The target is the NfeD-like C-terminal domain-containing protein from Actinomycetes.

Target sequence: MAADVIGKYARVTAAIKPGHLGEVVIEVRAGTERFLARAADSEAVIPKHAQVLVVGSLGGRTVEVVTV

Starting minibinder: DEEEEAADAGLPPARRRRHRKVRVAIRIIRRMLREQRRRGGLDEEQKGNVRGELFKLYRKARDNPRARRRIRELFREVDRQ

A model of the two together, with the target as the first chain:
């Protein structure tokens, strides 16, 4: 179940841009898991290596994030 | 909303951008908290992370009493989770 990543920090491993999914990694019980990521602010650009907060799940191993 | 955007029209551009970013973040966090209430809430680590972000927003909103009031409401919502 992917539901319990909301409220966790994640690290950006592929930049997030408007109209462009990126990628984040999140530390979970079984280690690190990779998720596709969209910025919750549709105009945001979030570079690789940034720390973000997970604020939503879109299903399909895709999360919404905000910068910290 | 349009009233808050109109109130910001006289501000310097950098302050207008900061106010807008704070409003967007408040809306996003409020939506997240509403969704999590339906899904069993947040655990203590997750609450701590959200409080940390709300604190940063509160500092950014020092010249924006309306945003600060909304952020205080979000702190209370986190505590209810």
């Amino acid at each position: 179940m992917a539901a319990d990543v909301i409220g966790k920090y994640a690290r950006v491993t592929a930049a997030i841009k408007p109209g462009h999914l990126g990628e984040v990694v999140i530390e979970v019980r079984a280690g690190t898991e990779r998720f596709l990521a969209r910025a919750a602010d549709s105009e945001a650009v979030i570079p690789k290596h940034a720390q973000v907060l997970v604020v939503g799940s879109l299903g399909g191993r895709t999360v919404e994030v905000v910068t910290v | 909303d349009e009233e808050e955007e109109a109130a910001d029209a006289g501000l310097p551009p950098a302050r207008r951008r900061r106010h807008r970013k704070v409003r967007v973040a408040i809306r996003i966090i409020r939506r997240m908290l509403r969704e999590q209430r339906r899904r069993g809430g947040l655990d203590e680590e997750q609450k701590g992370n959200v409080r940390g972000e709300l604190f940063k927003l509160y500092r950014k909103a020092r010249d924006n009493p309306r945003a600060r009031r909304r952020i205080r409401e979000l702190f209370r919502e986190v505590d209810r989770q």

All structures and changes in binding described here were computed rather than measured.

## Trial 1: Q36F

The binder's Gln36, in helix 2, rested against target Ile6. After Q36F, the binder was predicted to hold the target more loosely than the starting design did. No reliable pose emerged, so it is only an inference that a bulky ring fitted poorly beside Ile6.

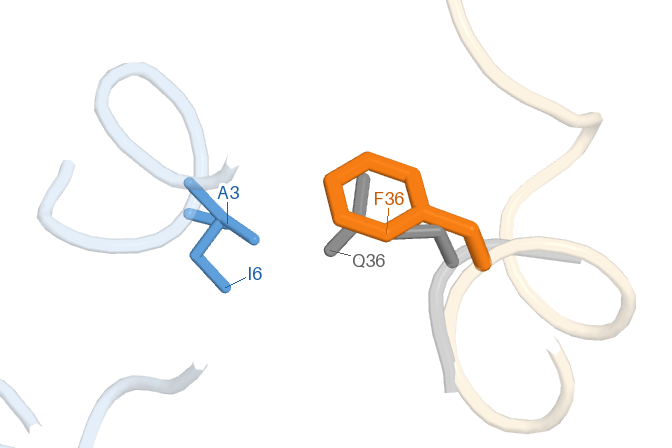
Q36F near target Ala3 and Ile6, with the old side chain gray, the new one orange and target residues blue. Only one of the repeated predictions is pictured each time, with dashes for its possible hydrogen bonds; the description keeps to bonds found in a majority of the models.

## Trial 2: V24A+R80E

Binder Val24, in helix 2, touched target Asp41, while Arg80, in helix 4, had no steady partner. The predicted effect of V24A+R80E on binding was negative. The complex could not be modelled with confidence, and this trial could not separate the two substitutions.

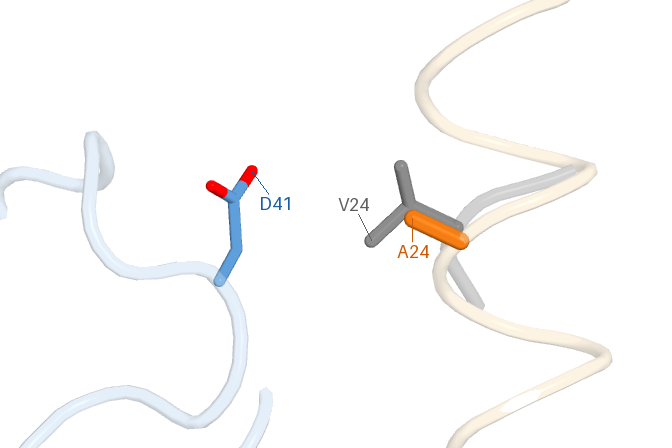
V24A beside target Asp41.

## Trial 3: Q36F+N49H

Binder Gln36 touched target Ile6, and Asn49, in helix 3, hydrogen-bonded to the target's Gly7 backbone and lay against Tyr9. Q36F+N49H was computed to be strongly unfavorable. The pose was uncertain, but the loss exceeded that from Q36F alone, suggesting that histidine added harm.

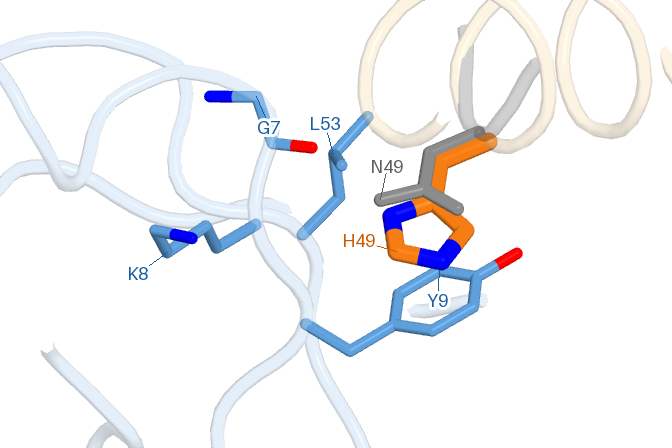
N49H with target Gly7, Lys8, Tyr9 and Leu53.

## Trial 4: V24K+N49H

This pair replaced the valine next to target Asp41 and the asparagine next to target Gly7 and Tyr9. It was predicted to destabilize the complex greatly. Lysine could in principle pair with aspartate, but no dependable structure supported that or showed which substitution mattered.

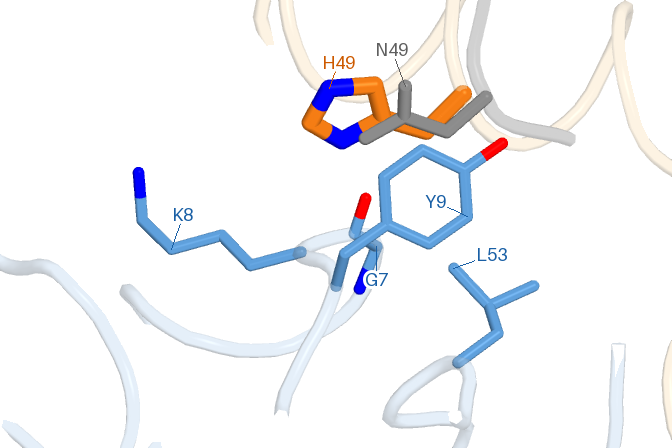
N49H, from V24K+N49H, with target Gly7, Lys8, Tyr9 and Leu53.

## Trial 5: E35R

Binder Glu35, in helix 2, made no lasting target contact. With its charge reversed, the binder was expected to grip less tightly than the current lead, still the starting design. No trustworthy pose explained why, though another positive charge may have strained this arginine-rich helix.

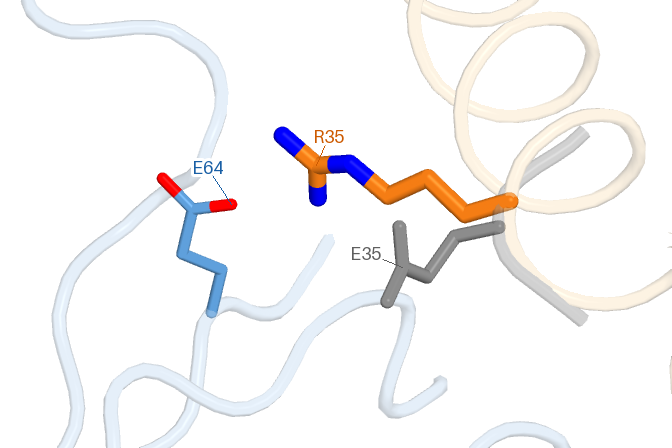
E35R with target Glu64.

## Trial 6: Q36H

Histidine replaced the binder glutamine lying against target Ile6. The computed effect on binding was strongly negative, and the binder could not be placed reliably. Both rings tried here lost ground, perhaps because the site suits a slimmer, flexible side chain.

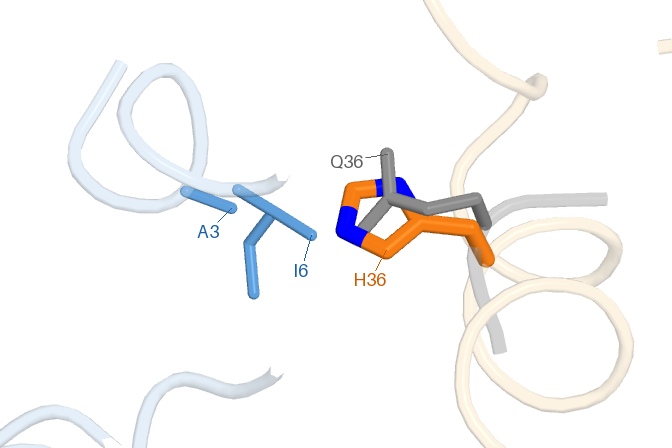
Q36H near target Ala3 and Ile6.

## Trial 7: G52Q

Binder Gly52, in helix 3, had no consistent contact with the target. G52Q was predicted to be favorable and became the current lead. The glutamine hydrogen-bonded to target Tyr9. That bond probably helped, and replacing a flexible glycine may also have steadied the helix.

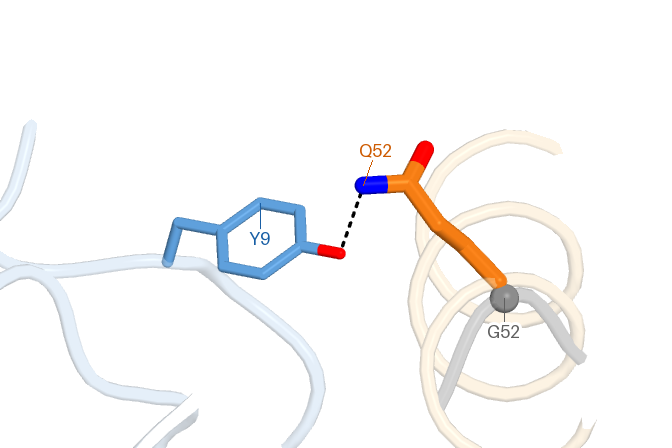
G52Q beside target Tyr9.

## Trial 8: Q52K+K56F

In the current lead, Gln52 bonded to target Tyr9, and Lys56, a turn further along, grazed target Val68. Q52K+K56F was modelled as severely destabilizing the complex, with no convincing pose. Losing the glutamine's bond is one possible cause, but the phenylalanine could equally have been responsible.

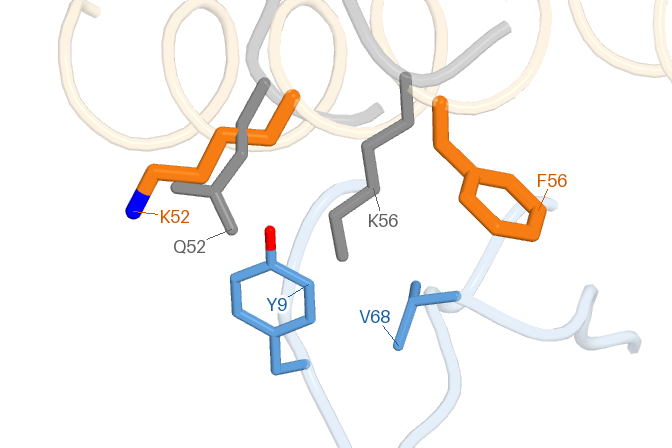
Q52K+K56F with target Tyr9 and Val68.

## Trial 9: I28V+N49H

Binder Ile28, in helix 2, sat against target Ala40, Asp41, Val55 and Val66, while binder Asn49 engaged target Gly7 and Tyr9. After I28V+N49H, the predicted hold was far looser than the current lead's.

Val28 lost Asp41 but kept the other partners. His49 still bonded to Gly7 and touched Tyr9, but its own backbone no longer bonded to that tyrosine. Shorter reach at 28 or altered geometry at 49 may have contributed. Every variant containing N49H fared much worse, although it was never tried alone.

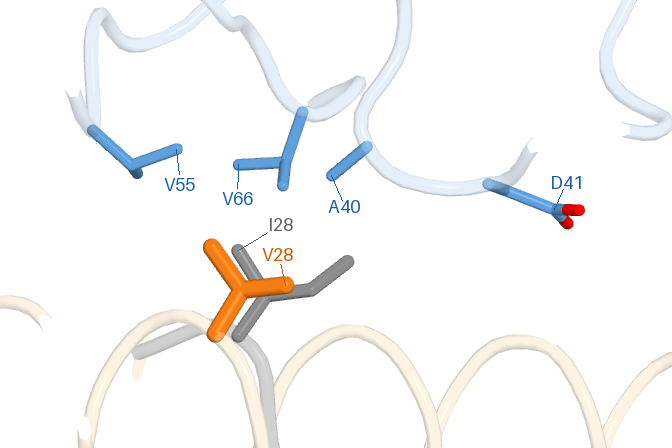
I28V among target Ala40, Asp41, Val55 and Val66.

## Trial 10: V24A

Binder Val24, which touched target Asp41, was now shortened without a second substitution. The modelled effect on binding was negative. Alanine made no steady contact, and binder Ile28 also lost touch with Asp41. A new salt bridge from binder Glu45 to target Lys8 apparently did not make up for the missing packing.

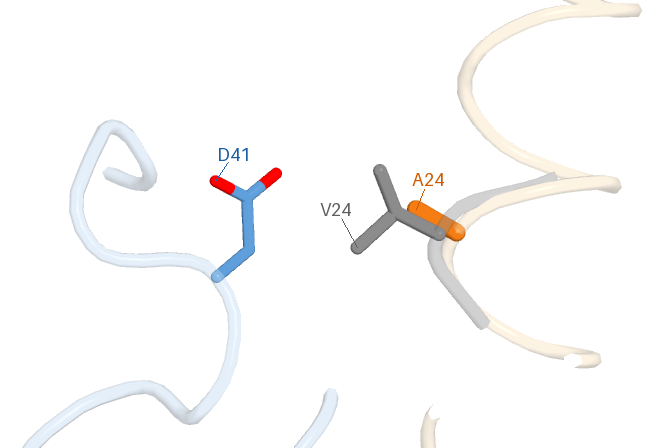
V24A alone, beside target Asp41.

## Trial 11: D43S+Y58M

Neither the binder's loop residue Asp43 nor Tyr58, in helix 3, contacted the target steadily. D43S+Y58M was computed to be favorable, and both joined G52Q in the current lead. The new residues also lacked steady partners, so contacts did not explain the gain. An effect on the binder's fold or charge is possible, and neither substitution can take sole credit.

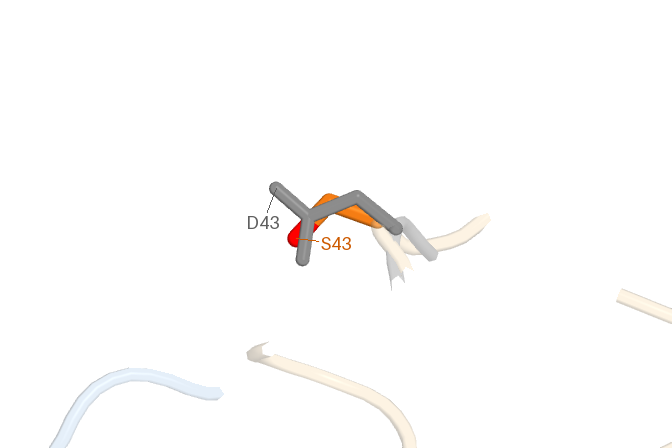
D43S, with no target residue near enough to draw.

## Trial 12: K56R

Binder Lys56 only brushed target Val68, and arginine preserved its charge. K56R was predicted to destabilize the complex substantially.

Arg56 bonded to the target's Thr67 backbone and lay against Val68, and binder Arg20 gained salt bridges to target Asp41 and Glu43. However, binder Glu53 lost both its hydrogen bond and its packing with target Tyr9, and binder Ile28 lost Asp41. The larger side chain may have shifted the binder away from more valuable contacts.

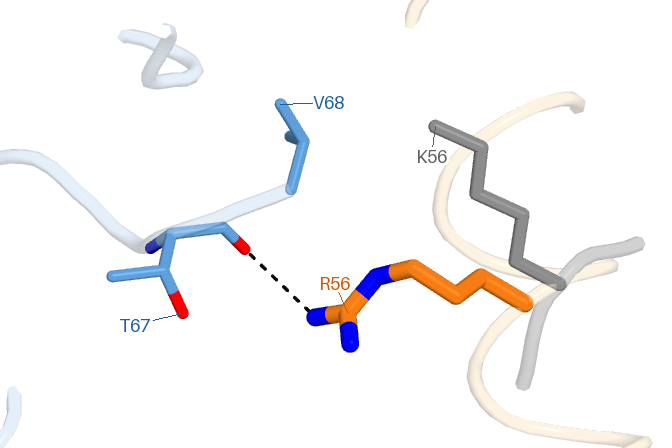
K56R with target Thr67 and Val68.

## Trial 13: E53M

Binder Glu53, in helix 3, hydrogen-bonded to target Tyr9 and leaned on both Tyr9 and Val68. After E53M, the binder was predicted to hold on more tightly than the current lead, so the substitution was carried forward.

Met53 nestled against target Leu53 and Val68 and bonded to Tyr9 through its own backbone. A flexible nonpolar side chain probably suited this hydrophobic patch better than a carboxylate, which is costly to shield from water. Elsewhere, binder Arg20 gained salt bridges to target Asp41 and Glu43, while binder Gln46 lost its bond to the target's Asp4 backbone.

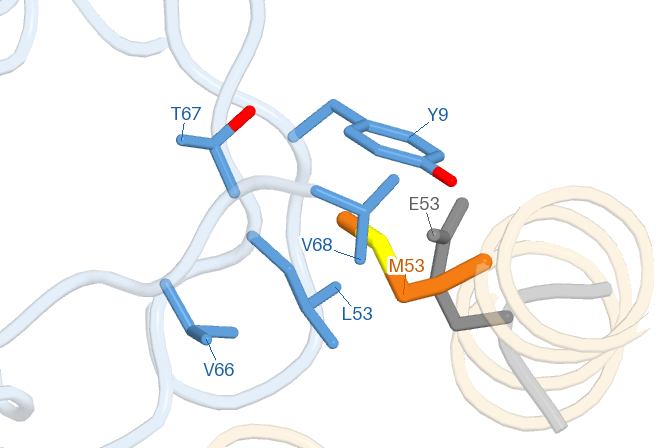
E53M with target Tyr9, Leu53, Val66, Thr67 and Val68.

## Trial 14: V24H

Binder Val24 still lay against target Asp41. The expected effect of V24H on binding was negative. Histidine hydrogen-bonded to Asp41, but binder Arg20 lost its salt bridges to that residue and target Glu43. The ring may have displaced the arginine, trading charged pairs for a less useful bond.

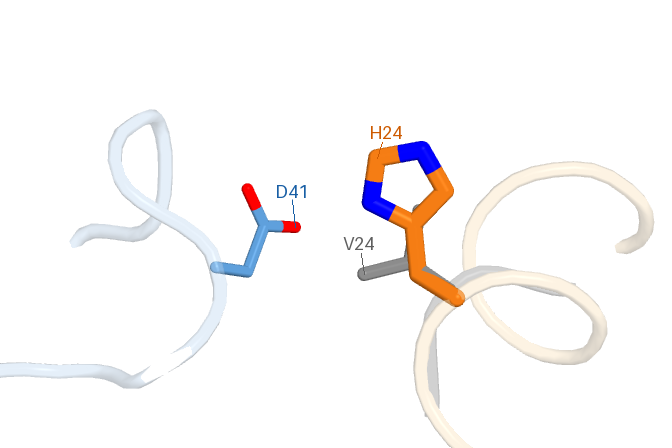
V24H beside target Asp41.

## Trial 15: L57P

Binder Leu57, in helix 3, pressed against target Val68. L57P was modelled as unfavorable. Proline made no steady contact, binder Gln52 and Met53 lost interactions with target Tyr9, and binder Lys60 left Val68. Binder Met53 gained target Val66, and Lys56 bonded to target Thr67 and Val68. Proline lacks a backbone NH, so this reshuffling plausibly reflected a distorted helix.

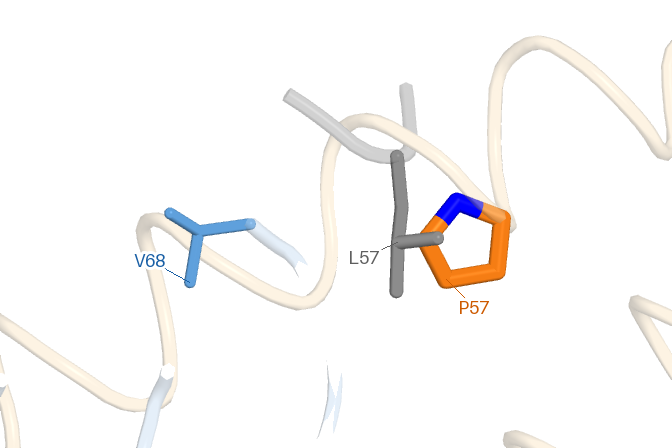
L57P beside target Val68.

## Trial 16: M32E

Binder Met32, in helix 2, was tucked against target Ile6 and Val55. M32E was computed to make the complex far less stable. No reliable pose was found, but placing a charge against these hydrophobic side chains was the likely problem.

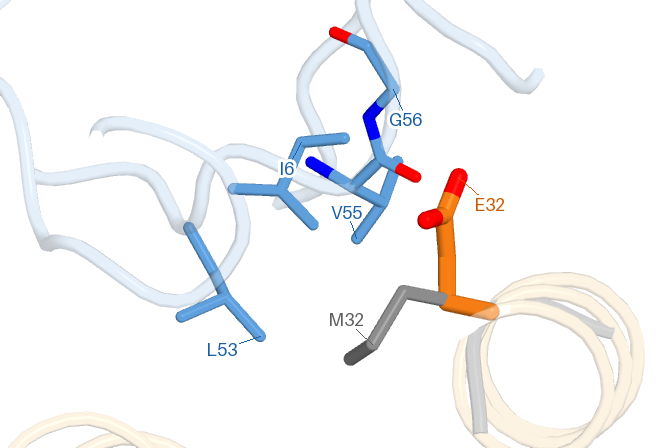
M32E laid onto the earlier design's pose, with target Ile6, Leu53, Val55 and Gly56.

## Trial 17: K56Y

In the current lead, Lys56 hydrogen-bonded to target Gln51 and rested on Val68. After K56Y, the binder's predicted grip was looser. Tyrosine kept Val68 but lost the Gln51 bond, and binder Lys60 no longer touched Val68. As with arginine, a bulkier end group may have disturbed neighboring contacts.

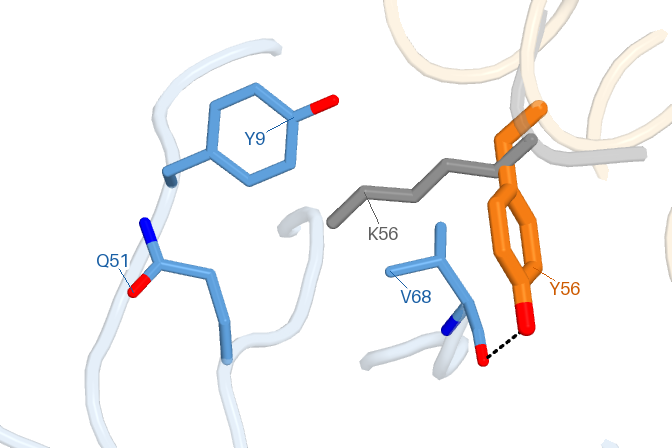
K56Y with target Tyr9, Gln51 and Val68.

## The resulting design and the target's preferences

The best design came from trial 13 and carried D43S+G52Q+E53M+Y58M. It was predicted to bind far better than the starting design, with a confidently modelled interface.

Final sequence: DEEEEAADAGLPPARRRRHRKVRVAIRIIRRMLREQRRRGGLSEEQKGNVRQMLFKLMRKARDNPRARRRIRELFREVDRQ

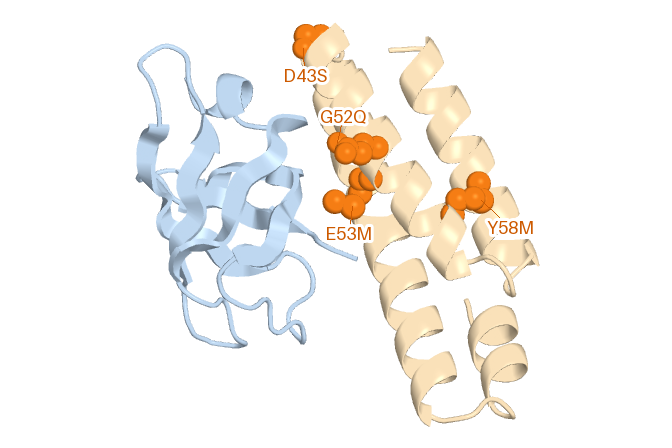
The final complex, with the target pale blue, the binder pale orange and side chains that differ from the start as orange spheres.

The predictions favor nonpolar side chains from two helices over the target's hydrophobic strands and nearby loops. In helix 2, Ile28 covered target Val55 and Val66, and Met32 covered Ile6 and Val55. In helix 3, Met53 met target Leu53 and shared Val68 with binder Leu57 and Lys60.

Around that core, they favor amides: binder Gln36, Gln46, Asn49 and Gln52 lined target Ile6, Gly7 and Tyr9, with Gln52 ending up packed against the tyrosine. They also favor valine at binder position 24 and lysine at 56. Salt bridges joined binder Arg20 to target Asp41 and Glu43, and binder Glu45 to target Lys8, though neither binder residue was varied.

The predictions argue against rings at binder position 36, a negative charge at 32, arginine at 35, alanine or histidine at 24, bulkier residues at 56, proline at 57 and probably histidine at 49. They also disfavor gaining a hydrogen bond at the cost of established contacts around target Tyr9 and Asp41.